The target was gamma-glutamylcyclotransferase from Microbacterium.

Target sequence: MSTTADQLLFSYGALLGDDLRRLTFGRIIATEAAVLTGYTVDYVEVEDTRFGELTGLASHPMLRRTGNSHDKVVGELLLLTEQELDAADQFEMSLFRRGTVTLDSGREAWAYFSSR

Starting binder sequence: PSQEEAVDRMFEILRRILAIAESSPEFSEEELREIDRNLREFERVLRLFVSMEEPDREALENVYFGYSFVMRKLER

Here is the predicted structure of the unmutated complex.
Amino acid sequence: MSTTADQLLFSYGALLGDDLRRLTFGRIIATEAAVLTGYTVDYVEVEDTRFGELTGLASHPMLRRTGNSHDKVVGELLLLTEQELDAADQFEMSLFRRGTVTLDSGREAWAYFSSR
Amino acid sequence: PSQEEAVDRMFEILRRILAIAESSPEFSEEELREIDRNLREFERVLRLFVSMEEPDREALENVYFGYSFVMRKLER
Repeated sequence: MSTTADQLLFSYGALLGDDLRRLTFGRIIATEAAVLTGYTVDYVEVEDTRFGELTGLASHPMLRRTGNSHDKVVGELLLLTEQELDAADQFEMSLFRRGTVTLDSGREAWAYFSSR
Repeated sequence: PSQEEAVDRMFEILRRILAIAESSPEFSEEELREIDRNLREFERVLRLFVSMEEPDREALENVYFGYSFVMRKLER
């Protein structure tokens, strides 16, 4: 049951490139292009003080719902097993919250947003 | 070394740490020393990367996400 890749996840741009996908999922996953309307990419404060002090990285991208029909995010769809989706949830811990979105194609997918 | 080589190295290190973190619920003394060695090496490469001319911001964001993931796994 959970070994079937039937969980669709929307990921924007190269933010989750092959390195992150391999680290998170243990494999490189083929992707399909997709567009999400009503959302934008915001930048939010990096909370890890040590990493910020070492690098100067002050903010990181995060998906935000706007509800505006002219706001669009171009991204990719990943087809995951439930186990892989659980791994993505562990990756997202305190940074993001998972919810359902409807893509421009009409397909439903998971996506990660600001937890608040 | 190039920015891309530094990024590749950092992710290689993160994969090594993750492999240890997933191998058992308790770490041996030897595994703890290996984690520590890899974290010190990760920090050295990270400092090198950020010292380069115009470090790629997107790459740094991805390294942050990968680092955060691995650190969460270690806290189990």

Every structure and outcome here reflects a computational prediction of the interface, not a laboratory measurement.

The first mutant, L14T/Y67W, was predicted to weaken binding relative to the starting design, which remained the reference. Binder L14, in helix 1, had rested against target L23, and binder Y67, in helix 3, against target F51. The mutant could not be placed reliably on the target, so its contacts were unknown. Either the smaller, more polar threonine or the bulkier tryptophan could have disturbed the hydrophobic packing.

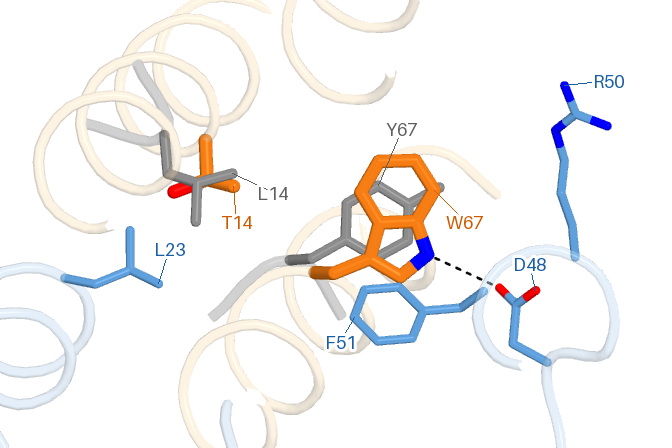
Y67W and L14T near target L23, D48, R50 and F51, with old side chains in gray, new ones in orange and target residues in blue. Dashes in these pictures mark polar contacts in a single prediction; a bond that most other predictions lack is treated as absent in the text.

D8S/I17L/E58K/Y64F left predicted affinity about the same and was not kept. Serine at 8 removed an acid from beside target D19, position 17 stayed off the target, and K58 only grazed target L16. In helix 3, F64 kept target V46, F51 and L57 but exchanged D48 and H60 for M93. The effects may have been small or may have cancelled.

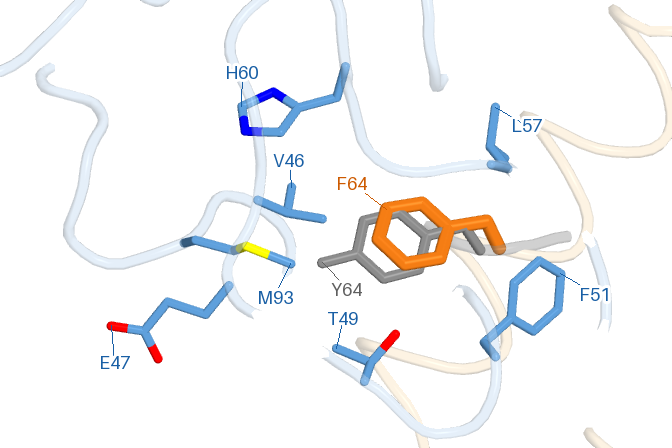
Y64F among target V46, F51, L57, H60 and M93.

With L18K/E61R, predicted affinity rose. In helix 1, K18 preserved leucine's packing against target L23 and added a hydrogen bond to its backbone, as a long hydrocarbon stem with an amine tip can. In helix 3, position 61 shifted from target P61 to L57, while binder R72 gained a hydrogen bond to the backbone of target F91. The added bonds plausibly helped, and the mutant became the reference.

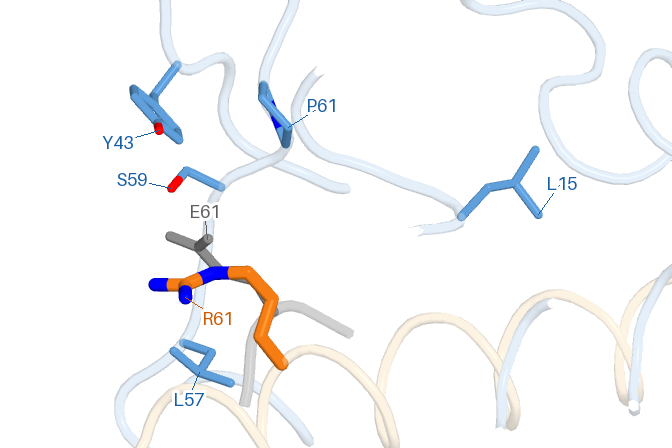
E61R near target Y43, L57, S59 and P61.

E43F/F65Y made little difference to predicted affinity, and the reference stood. In helix 2, position 43 traded a salt bridge with target R50 for packing against R50 and L54, perhaps an even exchange. In helix 3, Y65 retained the old ring's contacts with target A14, L20, P61 and F91 but lost H60.

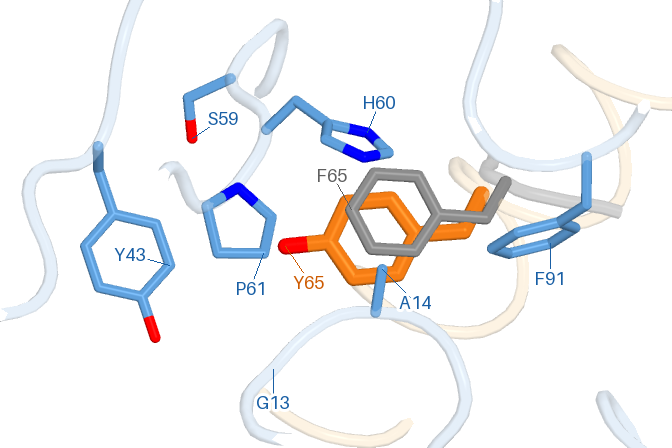
F65Y beside target A14, H60, P61 and F91.

Y64F/F65E was predicted to strengthen binding, and both edits were carried forward. Without its hydroxyl, the ring at 64 left target V46 and D48 and lay against the nonpolar F51, L57 and A58. Binder E65 still touched target L20, H60 and F91, and now hydrogen-bonded to H60, which a phenylalanine side chain cannot do. Either the new bond or the reseated ring could explain the gain.

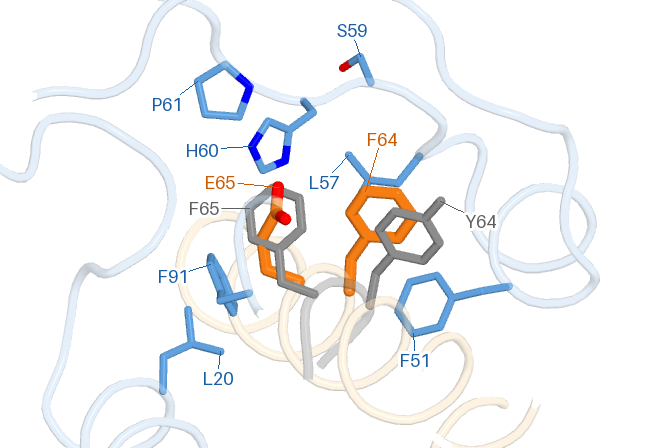
F65E and Y64F with target L20, F51, L57, H60 and F91.

Predicted affinity was essentially unchanged by F27Y/E54N, which was set aside. Both positions lay in binder loops and made no lasting contact with the target before or after, consistent with the neutral result.

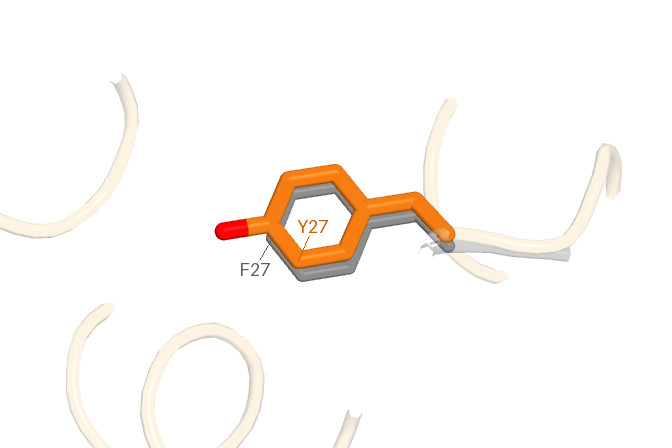
F27Y, with no target residue near enough to draw.

For E43F/L48E, predicted affinity was lower, and the reference stayed. Binder F43 lay against target R50 and F51, giving up the salt bridge to R50 and the contact with L54. Binder R61 also lost a hydrogen bond to target S59. Position 48 in helix 2 had no stable target partner in either form, so contacts could not reveal its share of the decline.

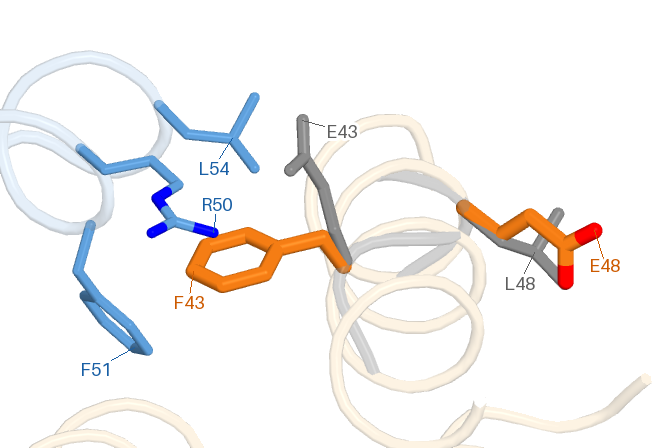
E43F and L48E with target R50, F51 and L54.

F11H/N62L was predicted to weaken binding greatly and was dropped. In helix 1, binder F11 had covered target D19, L20 and L23, while N62 in helix 3 had also met target L20. No dependable binding arrangement emerged for the mutant. The smaller, more polar histidine may have suited those leucines poorly, although N62L could also have contributed.

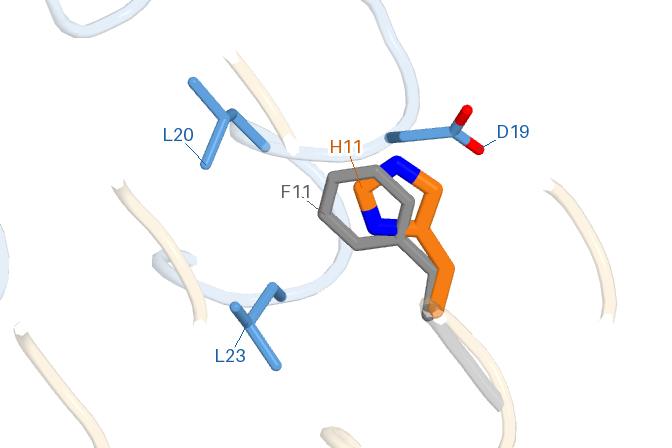
F11H laid onto the reference's pose, beside target D19, L20 and L23.

D8S/E58Q raised predicted affinity and became the reference. Binder D8 had sat near target D19, another negative charge, whereas S8 made no persistent contact. In helix 3, Q58 merely brushed target L16. Relief of charge repulsion was a reasonable explanation, though an uncertain one, since D8S had brought no net gain alongside different edits earlier.

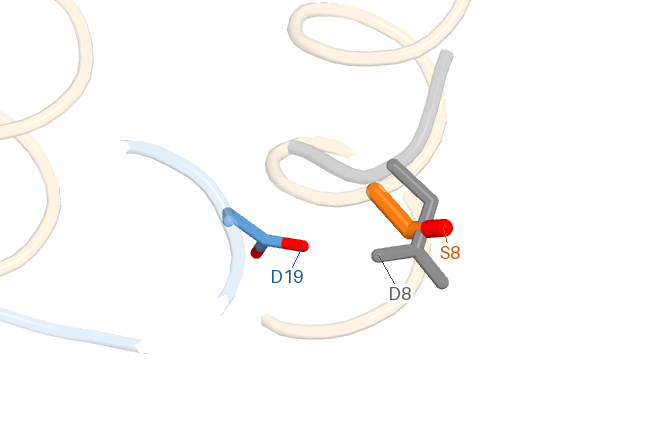
D8S next to target D19.

With P1M/E43F/V50L/S68N, predicted affinity was higher, and all four edits entered the reference. In helix 2, F43 replaced the salt bridge with packing across target R50, F51 and L54, and the longer L50 settled against target T55, which valine had scarcely reached. Binder N68 skimmed target V46 and T49, and M1 stayed clear. Fuller packing along helix 2 may have helped, but the earlier E43F mutants suggested that this ring's value depended on the accompanying edits.

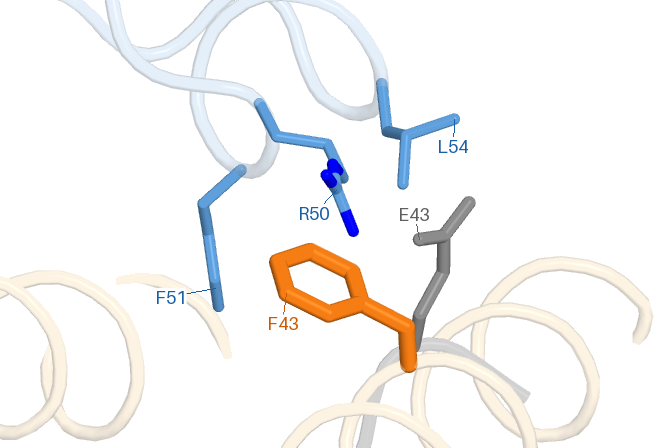
E43F beside target R50, F51 and L54.

Predicted affinity fell with V63I/F64K, and neither helix 3 edit was kept. Binder I63 met target F51 as valine had. K64 kept target F51 and L57, lost A58 and hydrogen-bonded to the backbone of S59, while binder R61 lost its own bonds to that serine. The new bond may not have repaid those losses and the cost of putting a charge on a hydrophobic patch.

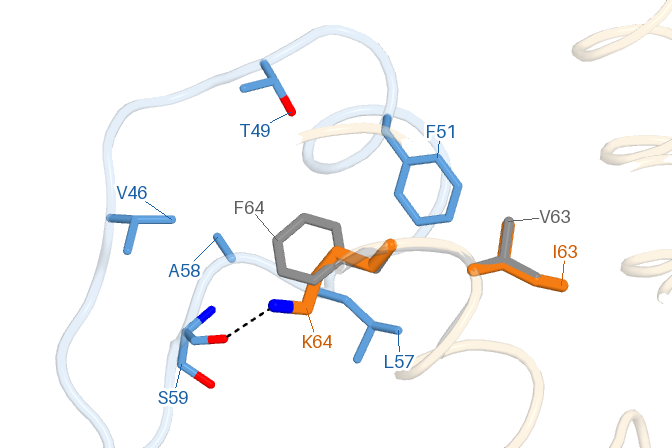
F64K and V63I near target F51, L57, A58 and S59.

L50D/L60I/R61Y/K73E sharply lowered predicted affinity and was discarded. In the reference, binder L50 touched target T55, L60 lay against target F51, T55 and L57, and R61 and K73 hydrogen-bonded to target S59 and Q90, respectively. The mutant's position on the target was uncertain. With packing, hydrogen bonding and charge all altered together, no single edit could be blamed.

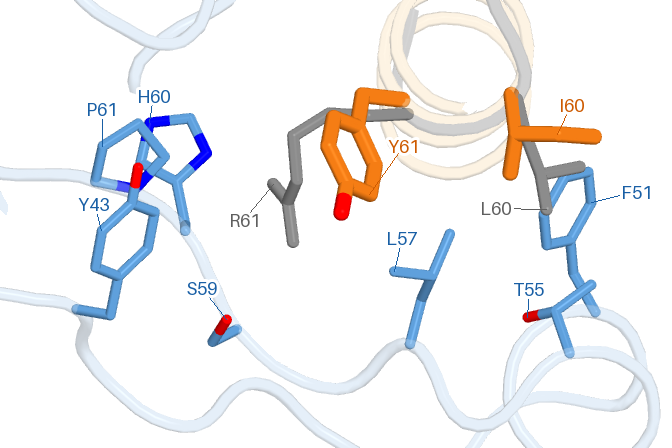
R61Y and L60I laid onto the reference's pose, near target F51, T55, L57 and S59.

For K18L/F64W, predicted affinity was far lower, leaving the reference in place. Binder L18 still touched target L23 but lost the backbone hydrogen bond. W64 kept phenylalanine's partners and added target V46 and S59, while binder R61 lost a hydrogen bond to S59. The larger ring's wider reach apparently did not make up for the missing polar contacts, and it may have crowded the site.

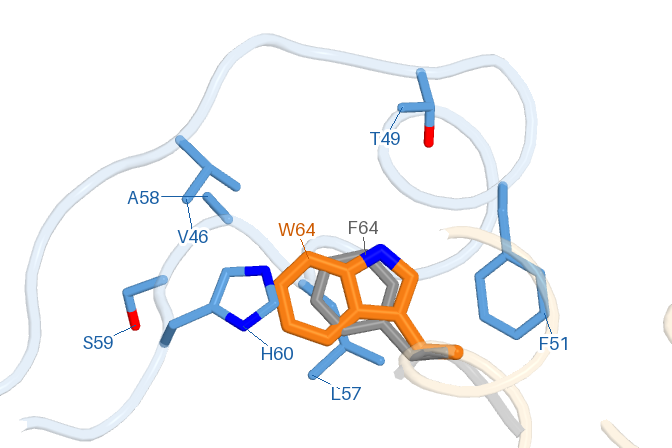
F64W among target V46, F51, L57, A58 and S59.

K18L/F43E/L48A/E65L was predicted to weaken binding substantially and was not adopted. Binder L18 and L65 preserved the packing at their sites but lost the hydrogen bonds to target L23 and H60, respectively. E43 recovered its salt bridge with target R50 but left F51, and A48 remained off the interface. The result again suggested that hydrophobic contact alone could not replace those hydrogen bonds.

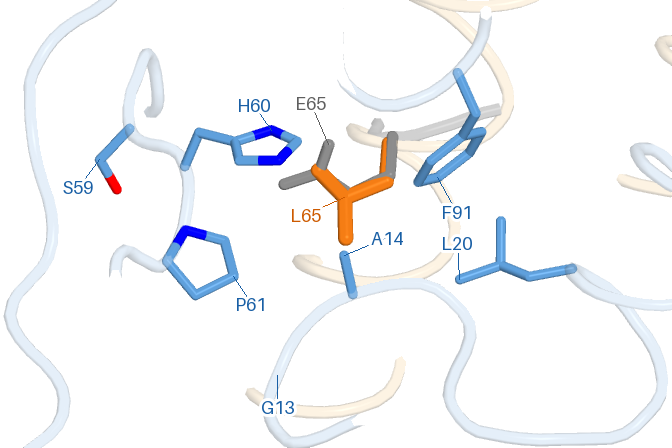
E65L with target A14, L20, H60 and F91.

Predicted affinity fell steeply with F11Y/E65Y, so the reference held. No trustworthy placement was found for this mutant. Tyrosine added a hydroxyl where binder F11 had met target D19, L20 and L23, and replaced the carboxylate at 65 that had bonded to target H60. Y65 had appeared in a neutral mutant earlier, but there it replaced phenylalanine, which had no such bond to lose.

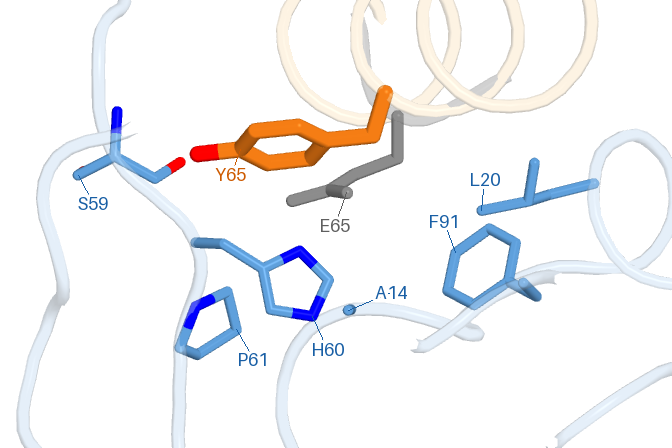
E65Y laid onto the reference's pose, near target A14, L20, H60 and F91.

R15E/F64V brought a large drop in predicted affinity and was left behind. In helix 1, E15 turned a like-charge pairing with target R22 into a salt bridge, ordinarily a favorable change. However, the small, branched V64 exchanged target A58 for T55, and binder L50, L60 and R61 lost contacts with target T55, F51 and S59, respectively. The ring at 64 may have been supporting its neighbors' packing as well as its own.

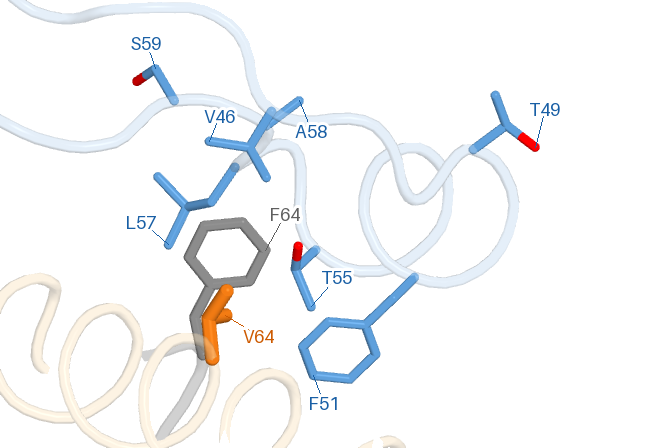
F64V near target F51, T55, L57, A58 and S59.

With L60W/G66Y, predicted affinity was much lower, and the reference was retained. In helix 3, L60 had fitted against target F51, T55 and L57, while G66 had lightly touched target L20 and L23. Both edits added considerable bulk, so crowding was plausible, but the modelled complex was too uncertain to show it.

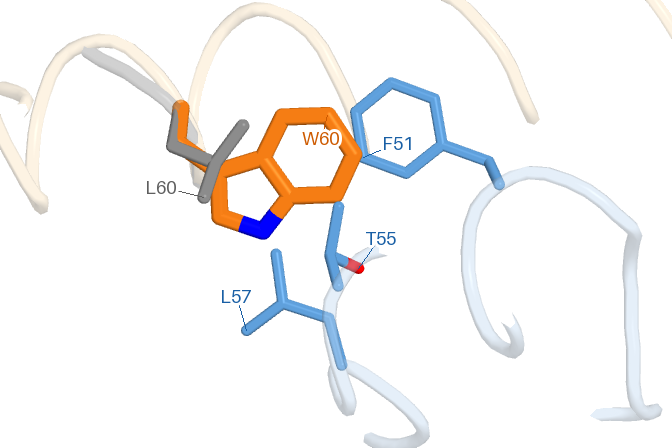
L60W laid onto the reference's pose, beside target F51, T55 and L57.

K18R/K73L was predicted to weaken binding and was not carried forward. Binder R18 hydrogen-bonded to the backbones of target L23 and T24 but lost lysine's packing against L23. Near the end of helix 3, L73 gave up the hydrogen bond to target Q90 and found no steady replacement. Either loss could have outweighed arginine's added bond.

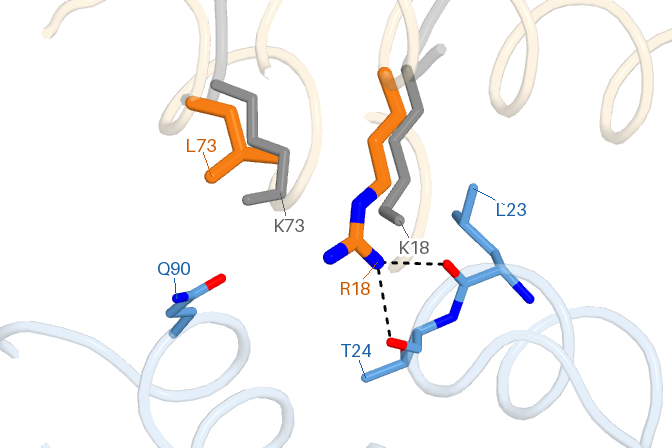
K18R and K73L with target L23, T24 and Q90.

L46I/L60Y lowered predicted affinity greatly, and the reference remained. Binder L46 in helix 2 and L60 in helix 3 had both leaned on target F51. The mutant could not be positioned with confidence. Isoleucine branches closer to the backbone and tyrosine is larger and more polar, so either might have spoiled a fit suited to leucine.

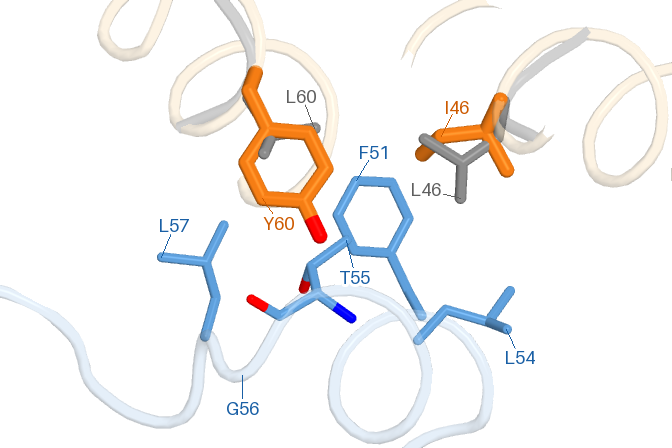
L60Y and L46I laid onto the reference's pose, near target F51, L54, T55 and L57.

The best design overall carried P1M/D8S/L18K/E43F/V50L/E58Q/E61R/Y64F/F65E/S68N. Its predicted affinity was far higher than the starting design's, and its interface was modelled with confidence.

Final binder sequence: MSQEEAVSRMFEILRRIKAIAESSPEFSEEELREIDRNLREFFRVLRLFLSMEEPDRQALRNVFEGYNFVMRKLER

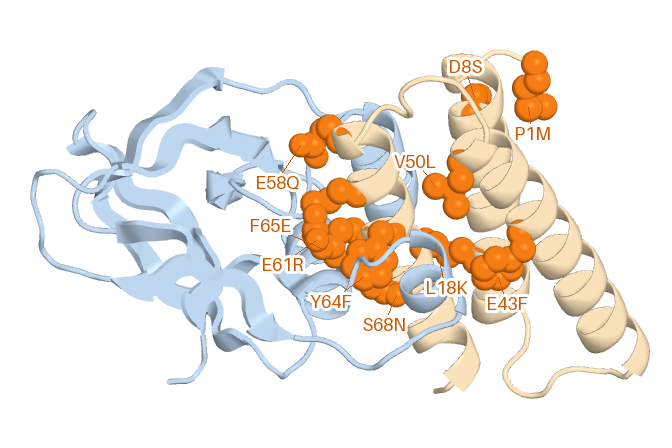
The whole final complex, with the target in pale blue, the binder in pale orange and side chains that differ from the start as orange spheres.

The predictions favored a binder that covered two hydrophobic areas of this target. Around target F51, L54, T55 and L57, the best design used phenylalanine at binder positions 43 and 64 and leucine at 46, 50 and 60, supported by F42, V63 and Y67. Around target L20 and L23, it used binder F11, L14, F69 and V70.

Beside that packing, the predictions favored long polar side chains able to form hydrogen bonds: binder K18 to the backbone of target L23, E65 to target H60, R61 to target S59 and K73 to target Q90. K18 and E65 both packed and bonded at once. A small neutral residue at binder position 8 avoided a like charge near target D19.

The predictions argued against replacing binder F11 with a more polar ring, reshaping or enlarging L60, making F64 smaller, charged or as large as tryptophan, and trading the hydrogen bonds at 18, 65 or 73 for leucine. Because every mutant combined edits, these preferences were inferences from patterns, with no residue's effect isolated.